# Side-chain substitutions in a minibinder against a CRISPR-associated protein

The target was a CRISPR-associated protein from Saprospirales.

Target sequence: MLLNLTNHPSPRWSDKQLAAANDQFGGVQDLPFPNIPSGATTEEVDALAEEYLQKVTEAAPAAVLLQGEFTFVYALTARLQAQGVAVVVGTSERNVEERDGKKIVQFDFVQFRAYPSTSKQKAST

Starting binder sequence: MEYEIELTPGQSDWLLEDQAEHFTPEQLEAIRRARASGGLLPMSEFFPEASEQNVDEFYRRFLQ

In silico complex, binder last:
Amino acid sequence: MLLNLTNHPSPRWSDKQLAAANDQFGGVQDLPFPNIPSGATTEEVDALAEEYLQKVTEAAPAAVLLQGEFTFVYALTARLQAQGVAVVVGTSERNVEERDGKKIVQFDFVQFRAYPSTSKQKAST
Amino acid sequence: MEYEIELTPGQSDWLLEDQAEHFTPEQLEAIRRARASGGLLPMSEFFPEASEQNVDEFYRRFLQ
């Protein structure tokens, strides 16, 4: 399954995004993204990333969808990749239709794209 | 140029229920009107003169 570690719970996802998660990962489980205080130190962010590494390990996902505060995302991604767990983000395409002198913008989910790495395959062997 | 974002029902609910603290009462009312009328949210309620960058930023911040 895909572990959704973002602030956008999977019941609110488009049908296309849910279908992609089901097709690629066999389902979705939500883990809310933690609050990262503006005053948190690097050491505190690292400690929180270690805590969340344990939570992810307990869920044993095929991949983690990880989007949020940059320093936490970086710290946790590094740890997950070191253990061979894929980290992905959702990508979207912007579609524009002109109607009645207005531009109507729709965003369509495209794919889950992994952070560049070979760690997943190496760590799993 | 006038921009509107087409919201799904789930996106409208997300903005109103989980992201409401980020919006003024006037902006929340605009989201409710969009939800009631086919999901078309006018970007003028959020940016005085909306651009492609503003629309993309709104999507990334609140809808992605």

All structures and binding effects described here were inferred by computation rather than observed.

## Mutant 1: Trp14Thr

Trp14Thr yielded a binder predicted to grip the target more firmly than the starting design. In the binder's first helix, tryptophan had lain across target Asn7, His8, Pro9 and Arg12. The smaller threonine touched and hydrogen-bonded to target His8, while binder Asp18 reached target Pro9 and binder Gln19 bonded to the backbone of target Asn7. Removing the bulky ring probably let the helix settle more closely. This mutant became the working design.

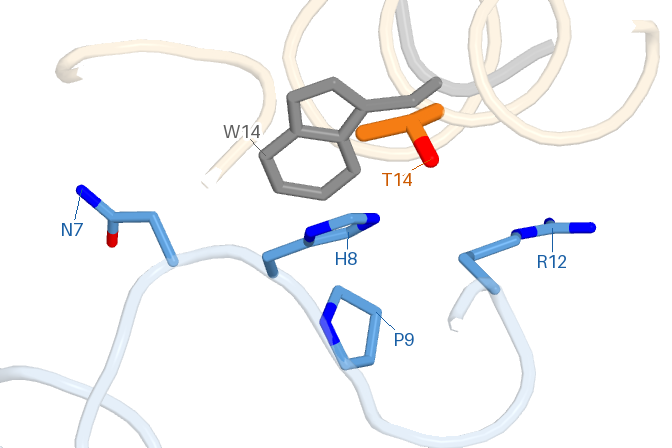
Trp14Thr beside target Asn7, His8, Pro9 and Arg12, with the old side chain gray, the new one orange and target residues blue. Dashes in these pictures mark polar contacts in a single prediction; the discussion ignores those that don't recur across predictions.

## Mutant 2: Glu4Pro and Leu40His

Glu4Pro with Leu40His made predicted binding far weaker, and both were discarded. Glu4, in the binder's first strand, had formed backbone hydrogen bonds with target Lys103 and Val105, whereas Leu40, in its second strand, only grazed target Ile104. The mutant could not be placed reliably on the target. Proline lacks an amide hydrogen and plausibly disrupted the strand pairing, although neither substitution was tested alone.

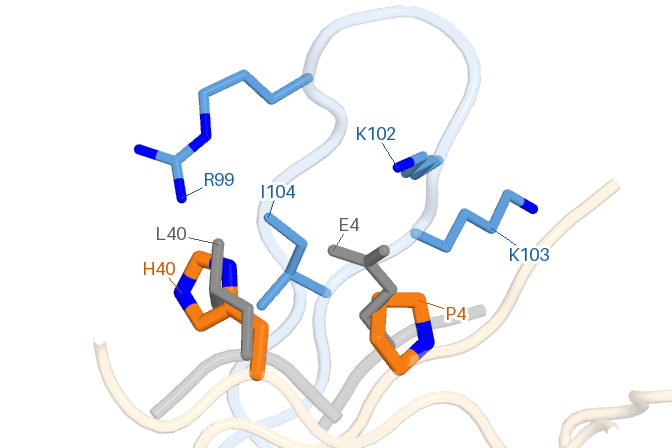
Glu4Pro and Leu40His near target Arg99, Lys102, Lys103 and Ile104.

## Mutant 3: Met1Ile and Gln64Leu

Met1Ile and Gln64Leu, at the binder's two ends, were together computed to be unfavorable for binding and were not kept. Ile1 retained methionine's contact with target Lys103 but lost Lys102. Gln64 had hydrogen-bonded to the backbone of target Gly90; leucine merely rested against it, while bonding through its own backbone to target Gln67. Either loss could have mattered.

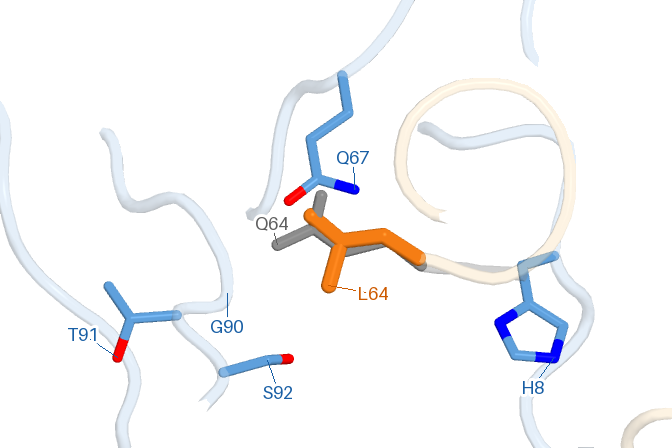
Gln64Leu among target His8, Gln67, Gly90, Thr91 and Ser92.

## Mutant 4: Glu52Asp and Asp56Arg

After Glu52Asp and Asp56Arg, modelled binding remained comparable, and the working design stood. Both original acids, in the binder's third helix, had formed salt bridges with target Arg94. Asp52 kept its bridge, but Arg56 brought a like charge against that arginine. Their packing, and a new contact between binder Arg60 and target Phe70, may have offset the repulsion.

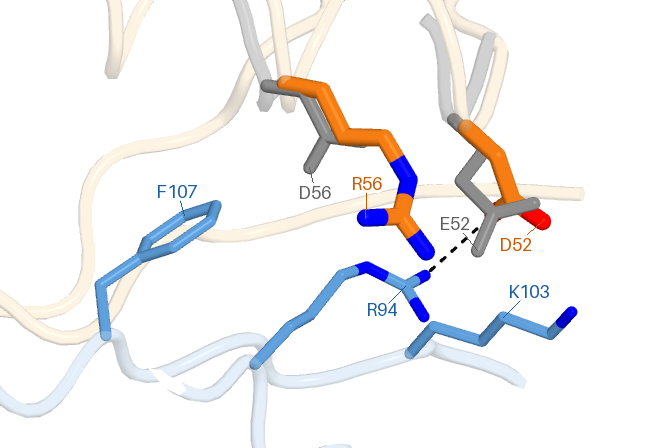
Asp56Arg and Glu52Asp near target Arg94, Lys103 and Phe107.

## Mutant 5: Glu52Asp

Glu52Asp alone moved predicted binding in no clear direction and was not adopted at this step. The shorter acid bridged to target Lys103 as well as Arg94, while binder Glu4 lost contact with target Ile104. Exposed salt bridges often add little because water competes for the charges.

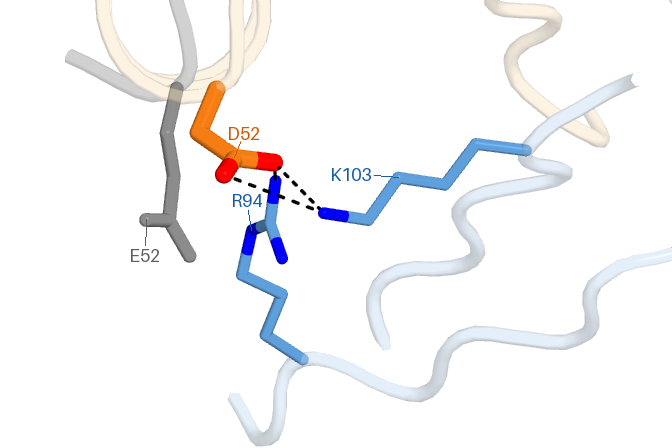
Glu52Asp with target Arg94 and Lys103.

## Mutant 6: Asp18Glu

Adding Asp18Glu was expected to leave binding about the same, so aspartate stayed. In the binder's first helix, either acid lay against target Pro9 and paired with target Arg12, suggesting that the site tolerated the extra methylene group.

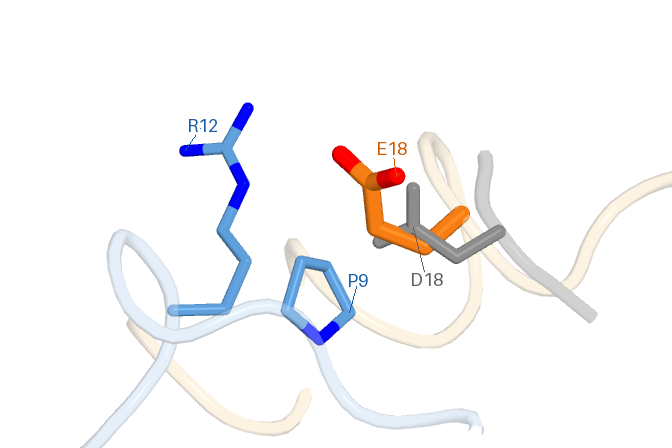
Asp18Glu with target Pro9 and Arg12.

## Mutant 7: Glu2Arg

Glu2Arg yielded a binder predicted to hold the target about as firmly as the working design, which was retained. Despite the charge reversal, this loop residue still touched target Lys102 and kept its backbone hydrogen bond with target Lys103, an interaction that requires no particular side-chain charge.

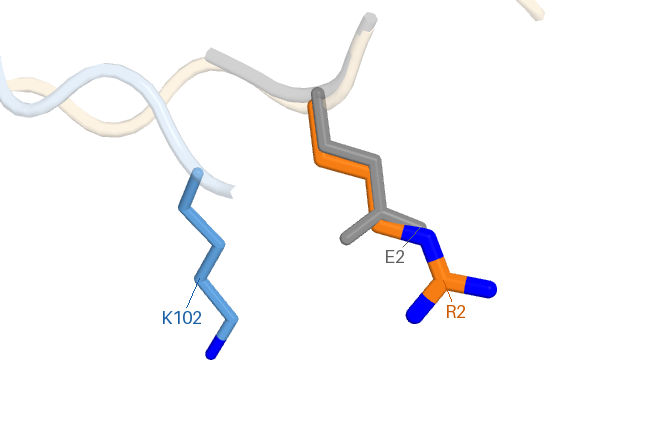
Glu2Arg beside target Lys102.

## Mutant 8: Glu4Ile and Glu52Asp

Glu4Ile with Glu52Asp made predicted binding stronger, and both entered the working design. Ile4 gave up glutamate's salt bridge with target Lys102 but preserved the strand pairing and the packing against target Lys102 and Ile104. Binder Asp52 again bridged target Arg94 and Lys103, and binder Glu2 gained a backbone bond with target Gly101.

Because Glu52Asp alone had been neutral, Ile4 was the likelier cause. Its β-branched side chain favors strands and suits a surface formed by an isoleucine and the hydrocarbon stem of a lysine.

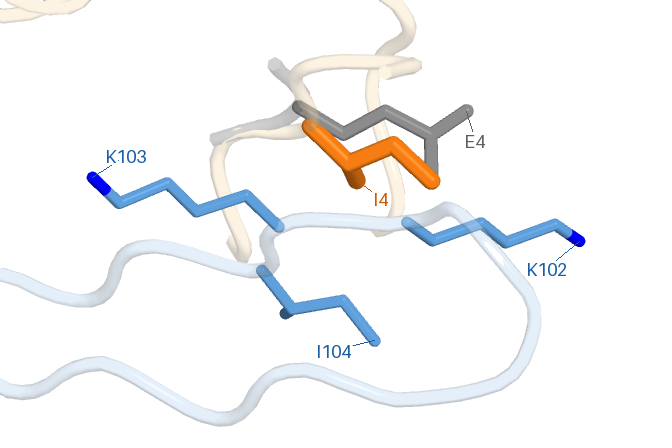
Glu4Ile against target Lys102, Lys103 and Ile104.

## Mutant 9: Phe62Tyr and Leu63Ala

Phe62Tyr with Leu63Ala had an unfavorable computed effect on binding, and the pair was dropped. At the end of the binder's third helix, the backbone hydrogen bond to target His8 passed from residue 62 to residue 63, which had previously only brushed it. Binder Val55 lost its packing with target Phe107, as did binder Tyr59 with target Ser92, suggesting that the helix had shifted.

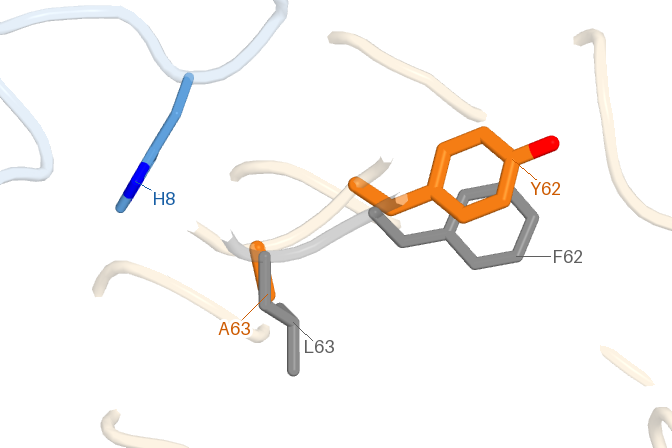
Leu63Ala and Phe62Tyr near target His8.

## Mutant 10: Asp56Glu and Phe62Ser

After Asp56Glu and Phe62Ser, modelled binding deteriorated, and neither was kept. The longer Glu56 lost aspartate's salt bridge and only skimmed target Arg94 and Phe107, while Ser62 lost the backbone bond to target His8. Binder contacts with target Gly101, Val105 and Gln106 also disappeared. The cost could not be assigned to one substitution.

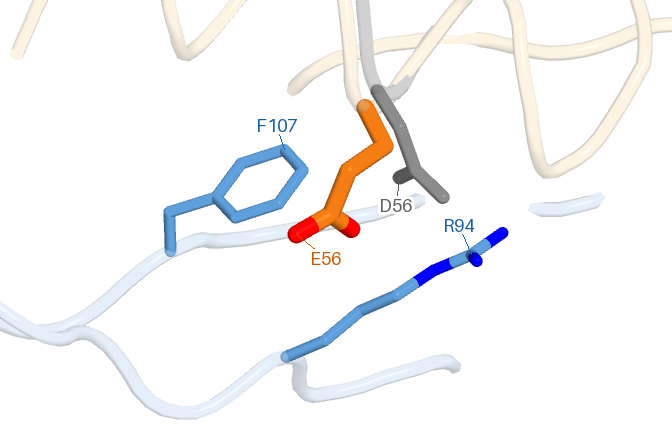
Asp56Glu near target Arg94 and Phe107.

## Mutant 11: Leu63Gln

Leu63Gln sent predicted binding sharply downward and was rejected. Leucine had scarcely met target His8, whereas glutamine formed hydrogen bonds with target His8 and Gln67. Other contacts appeared too, but binder Glu2 lost its bond to target Gly101, and binder Gln64 its bond to target Gly90. These exchanges did not explain so large a decline; leucine may have supported the binder's own fold.

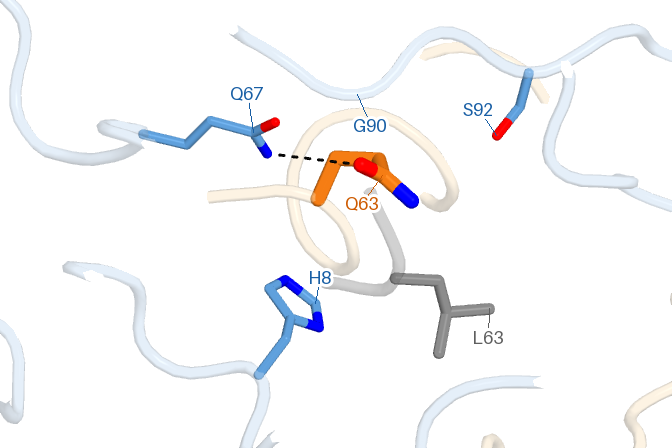
Leu63Gln near target His8, Gln67, Gly90 and Ser92, with the old binder superimposed on the new pose.

## Mutant 12: Met1Gln and Ile5Leu

Adding Met1Gln and Ile5Leu was expected to make binding far tighter, and both joined the working design. In the binder's first strand, Ile5 had only grazed target Val105, whereas Leu5 rested against target Phe107. Gln1 kept contact with target Lys103 but not Lys102. Binder Val55 left target Phe107, and binder Glu2 lost its bond to target Gly101. Leucine's hydrophobic fit against the aromatic ring was a plausible explanation, although its contribution was not isolated.

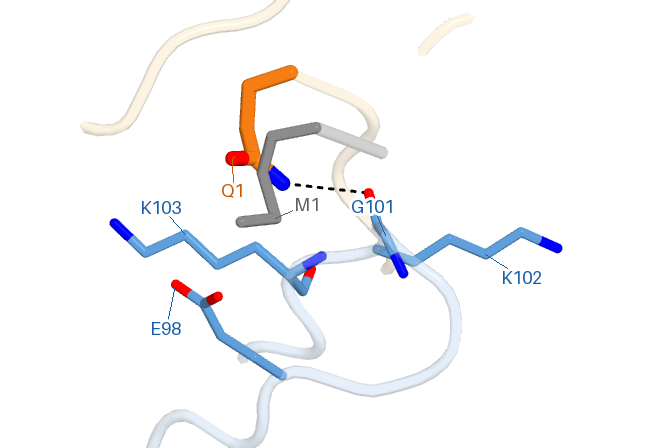
Met1Gln near target Glu98, Gly101, Lys102 and Lys103.

## Mutant 13: Glu2Arg and Leu5Ala

Glu2Arg with Leu5Ala yielded a binder predicted to grip far less firmly than the working design, and it was set aside. Ala5 no longer reached target Phe107, and binder Tyr59 exchanged its contacts with target Ser92 for a bond to the backbone of target Val105. The earlier neutrality of Glu2Arg pointed toward the loss of leucine, although Arg2 now lay close to the like charge of target Lys102 and may have contributed.

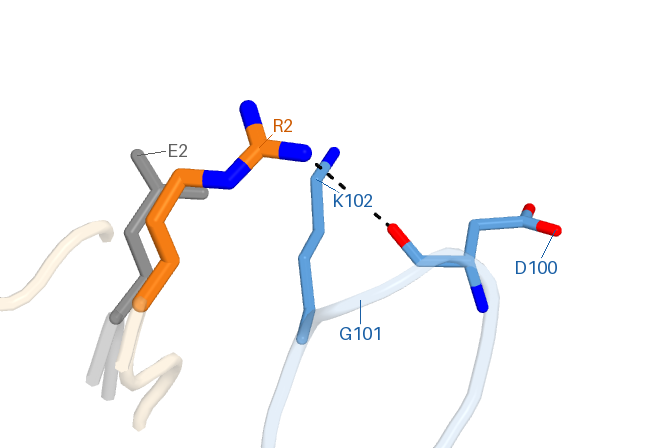
Glu2Arg near target Asp100, Gly101 and Lys102.

## Mutant 14: Ile4Glu

Ile4Glu made predicted binding far weaker, so isoleucine stayed. Glutamate restored the salt bridge with target Lys102 and kept the backbone pairing, but lost contact with target Ile104. Farther away, hydrogen bonds from binder Thr14 to target His8 and from binder Arg60 to target Gly68 disappeared. This single reversal supported the inference that a hydrophobic, strand-favoring residue was worth more here than a complementary charge.

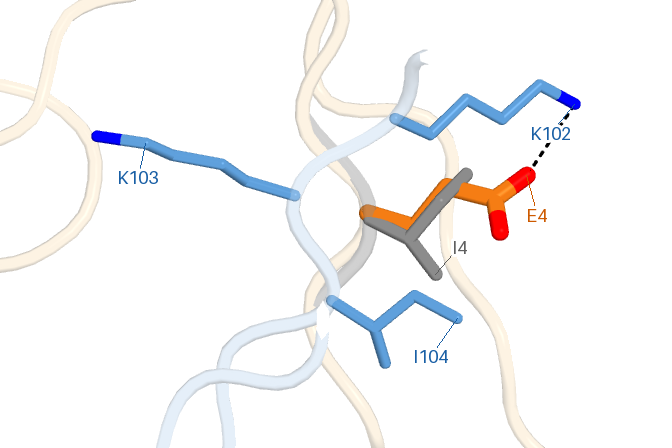
Ile4Glu against target Lys102, Lys103 and Ile104.

## Mutant 15: Gln19Arg and Gln53Glu

Gln19Arg with Gln53Glu was computed to be strongly unfavorable for binding, and neither was retained. Arg19 kept glutamine's contacts with target Asn7 and added a hydrogen bond, while binder residue 53, in the third helix, made no lasting target contact in either form. However, binder Thr14 lost target His8, and binder Asp18 lost target Pro9. The longer arginine may have displaced the first helix, though Glu53 could have acted indirectly.

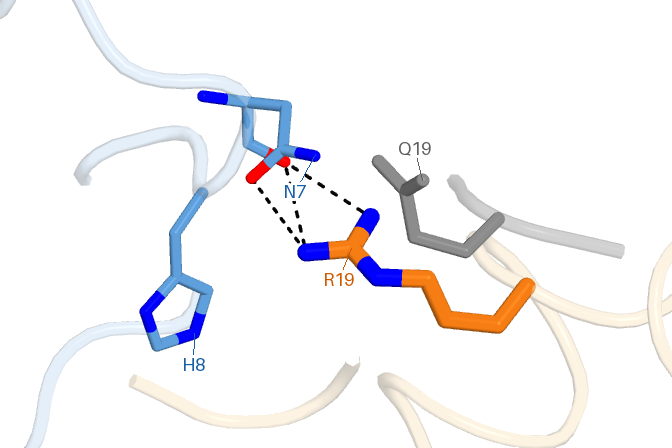
Gln19Arg beside target Asn7 and His8.

## Mutant 16: Ser12Ala and Ala50Pro

After Ser12Ala and Ala50Pro, modelled binding deteriorated greatly, and the working design was unchanged. Neither position, one in the binder's first helix and one in a loop, engaged the target steadily before or after. Binder Arg60 lost its bond to target Gly68, while binder Leu63 gained a backbone bond to target His8. The contacts left the size of the effect unexplained.

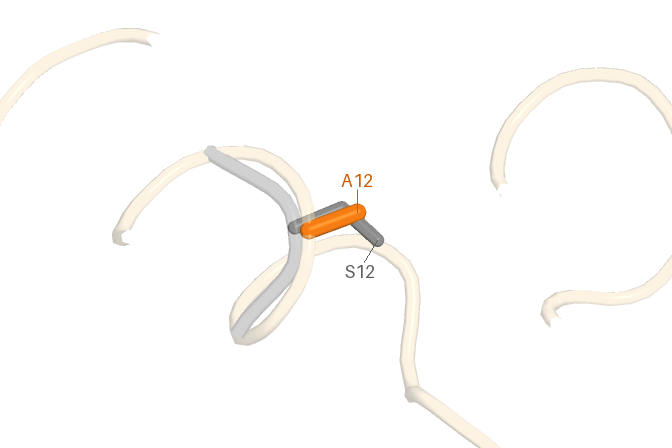
Ser12Ala, with no target residue close enough to be drawn.

## Mutant 17: Thr14Ser and Leu40Phe

Thr14Ser with Leu40Phe drove predicted binding steeply downward, and both were discarded. Phe40 packed against target Ile104, which leucine had only brushed. Ser14 still touched target Arg12 but lost threonine's packing and hydrogen bond with target His8, and some binder contacts with target Asn7 and Gly68 also vanished. Threonine may have offered a fit between bulky tryptophan and small serine, but an effect of Phe40 could not be excluded.

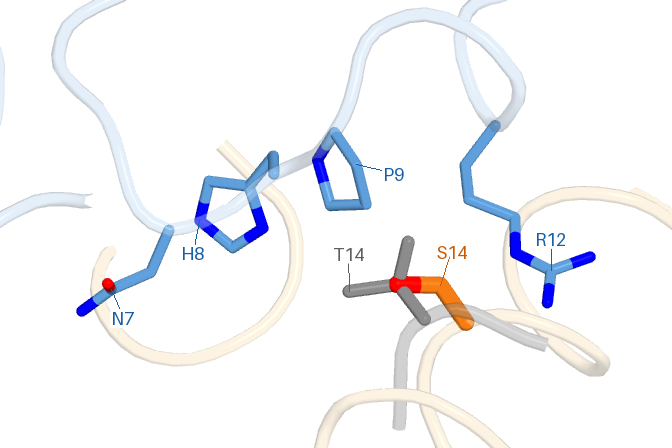
Thr14Ser beside target Asn7, His8, Pro9 and Arg12.

## The final design and what the predictions favored

The best design overall was mutant 12, carrying Met1Gln, Glu4Ile, Ile5Leu, Trp14Thr and Glu52Asp. It was predicted to bind far better than the starting design, with a confidently modelled interface.

Final binder sequence: QEYILELTPGQSDTLLEDQAEHFTPEQLEAIRRARASGGLLPMSEFFPEASDQNVDEFYRRFLQ

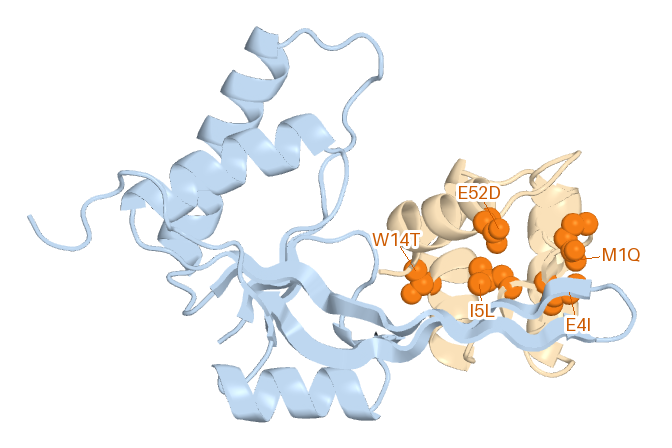
The final complex, with the target pale blue, the binder pale orange and side chains that differ from the start as orange spheres.

The predictions favored a binder strand whose backbone paired with target Lys103 and Val105 through binder positions 2, 4 and 6. The preferred side chains were hydrophobic: isoleucine at position 4 against target Lys102 and Ile104, and leucine at position 5 reaching target Phe107.

In the binder's first helix, they favored threonine at 14 against target His8, either acid at 18 for target Arg12, and glutamine at 19 for target Asn7. In its third helix, an acid at 52 and aspartate at 56 met target Arg94, Tyr59 met target Ser92 and Phe107, and Arg60 met target Gly68 and Phe70. The binder's terminal Gln64 bonded to target Gly90.

The clearest choices to avoid in the binder were glutamate at 4 and glutamine at 63. Proline at 4 or 50, alanine at 5, serine at 14, arginine at 19 and replacements of Phe62 were also disfavored, though only tested in pairs. Overall, the predictions favored well-fitted packing over additional salt bridges or hydrogen bonds.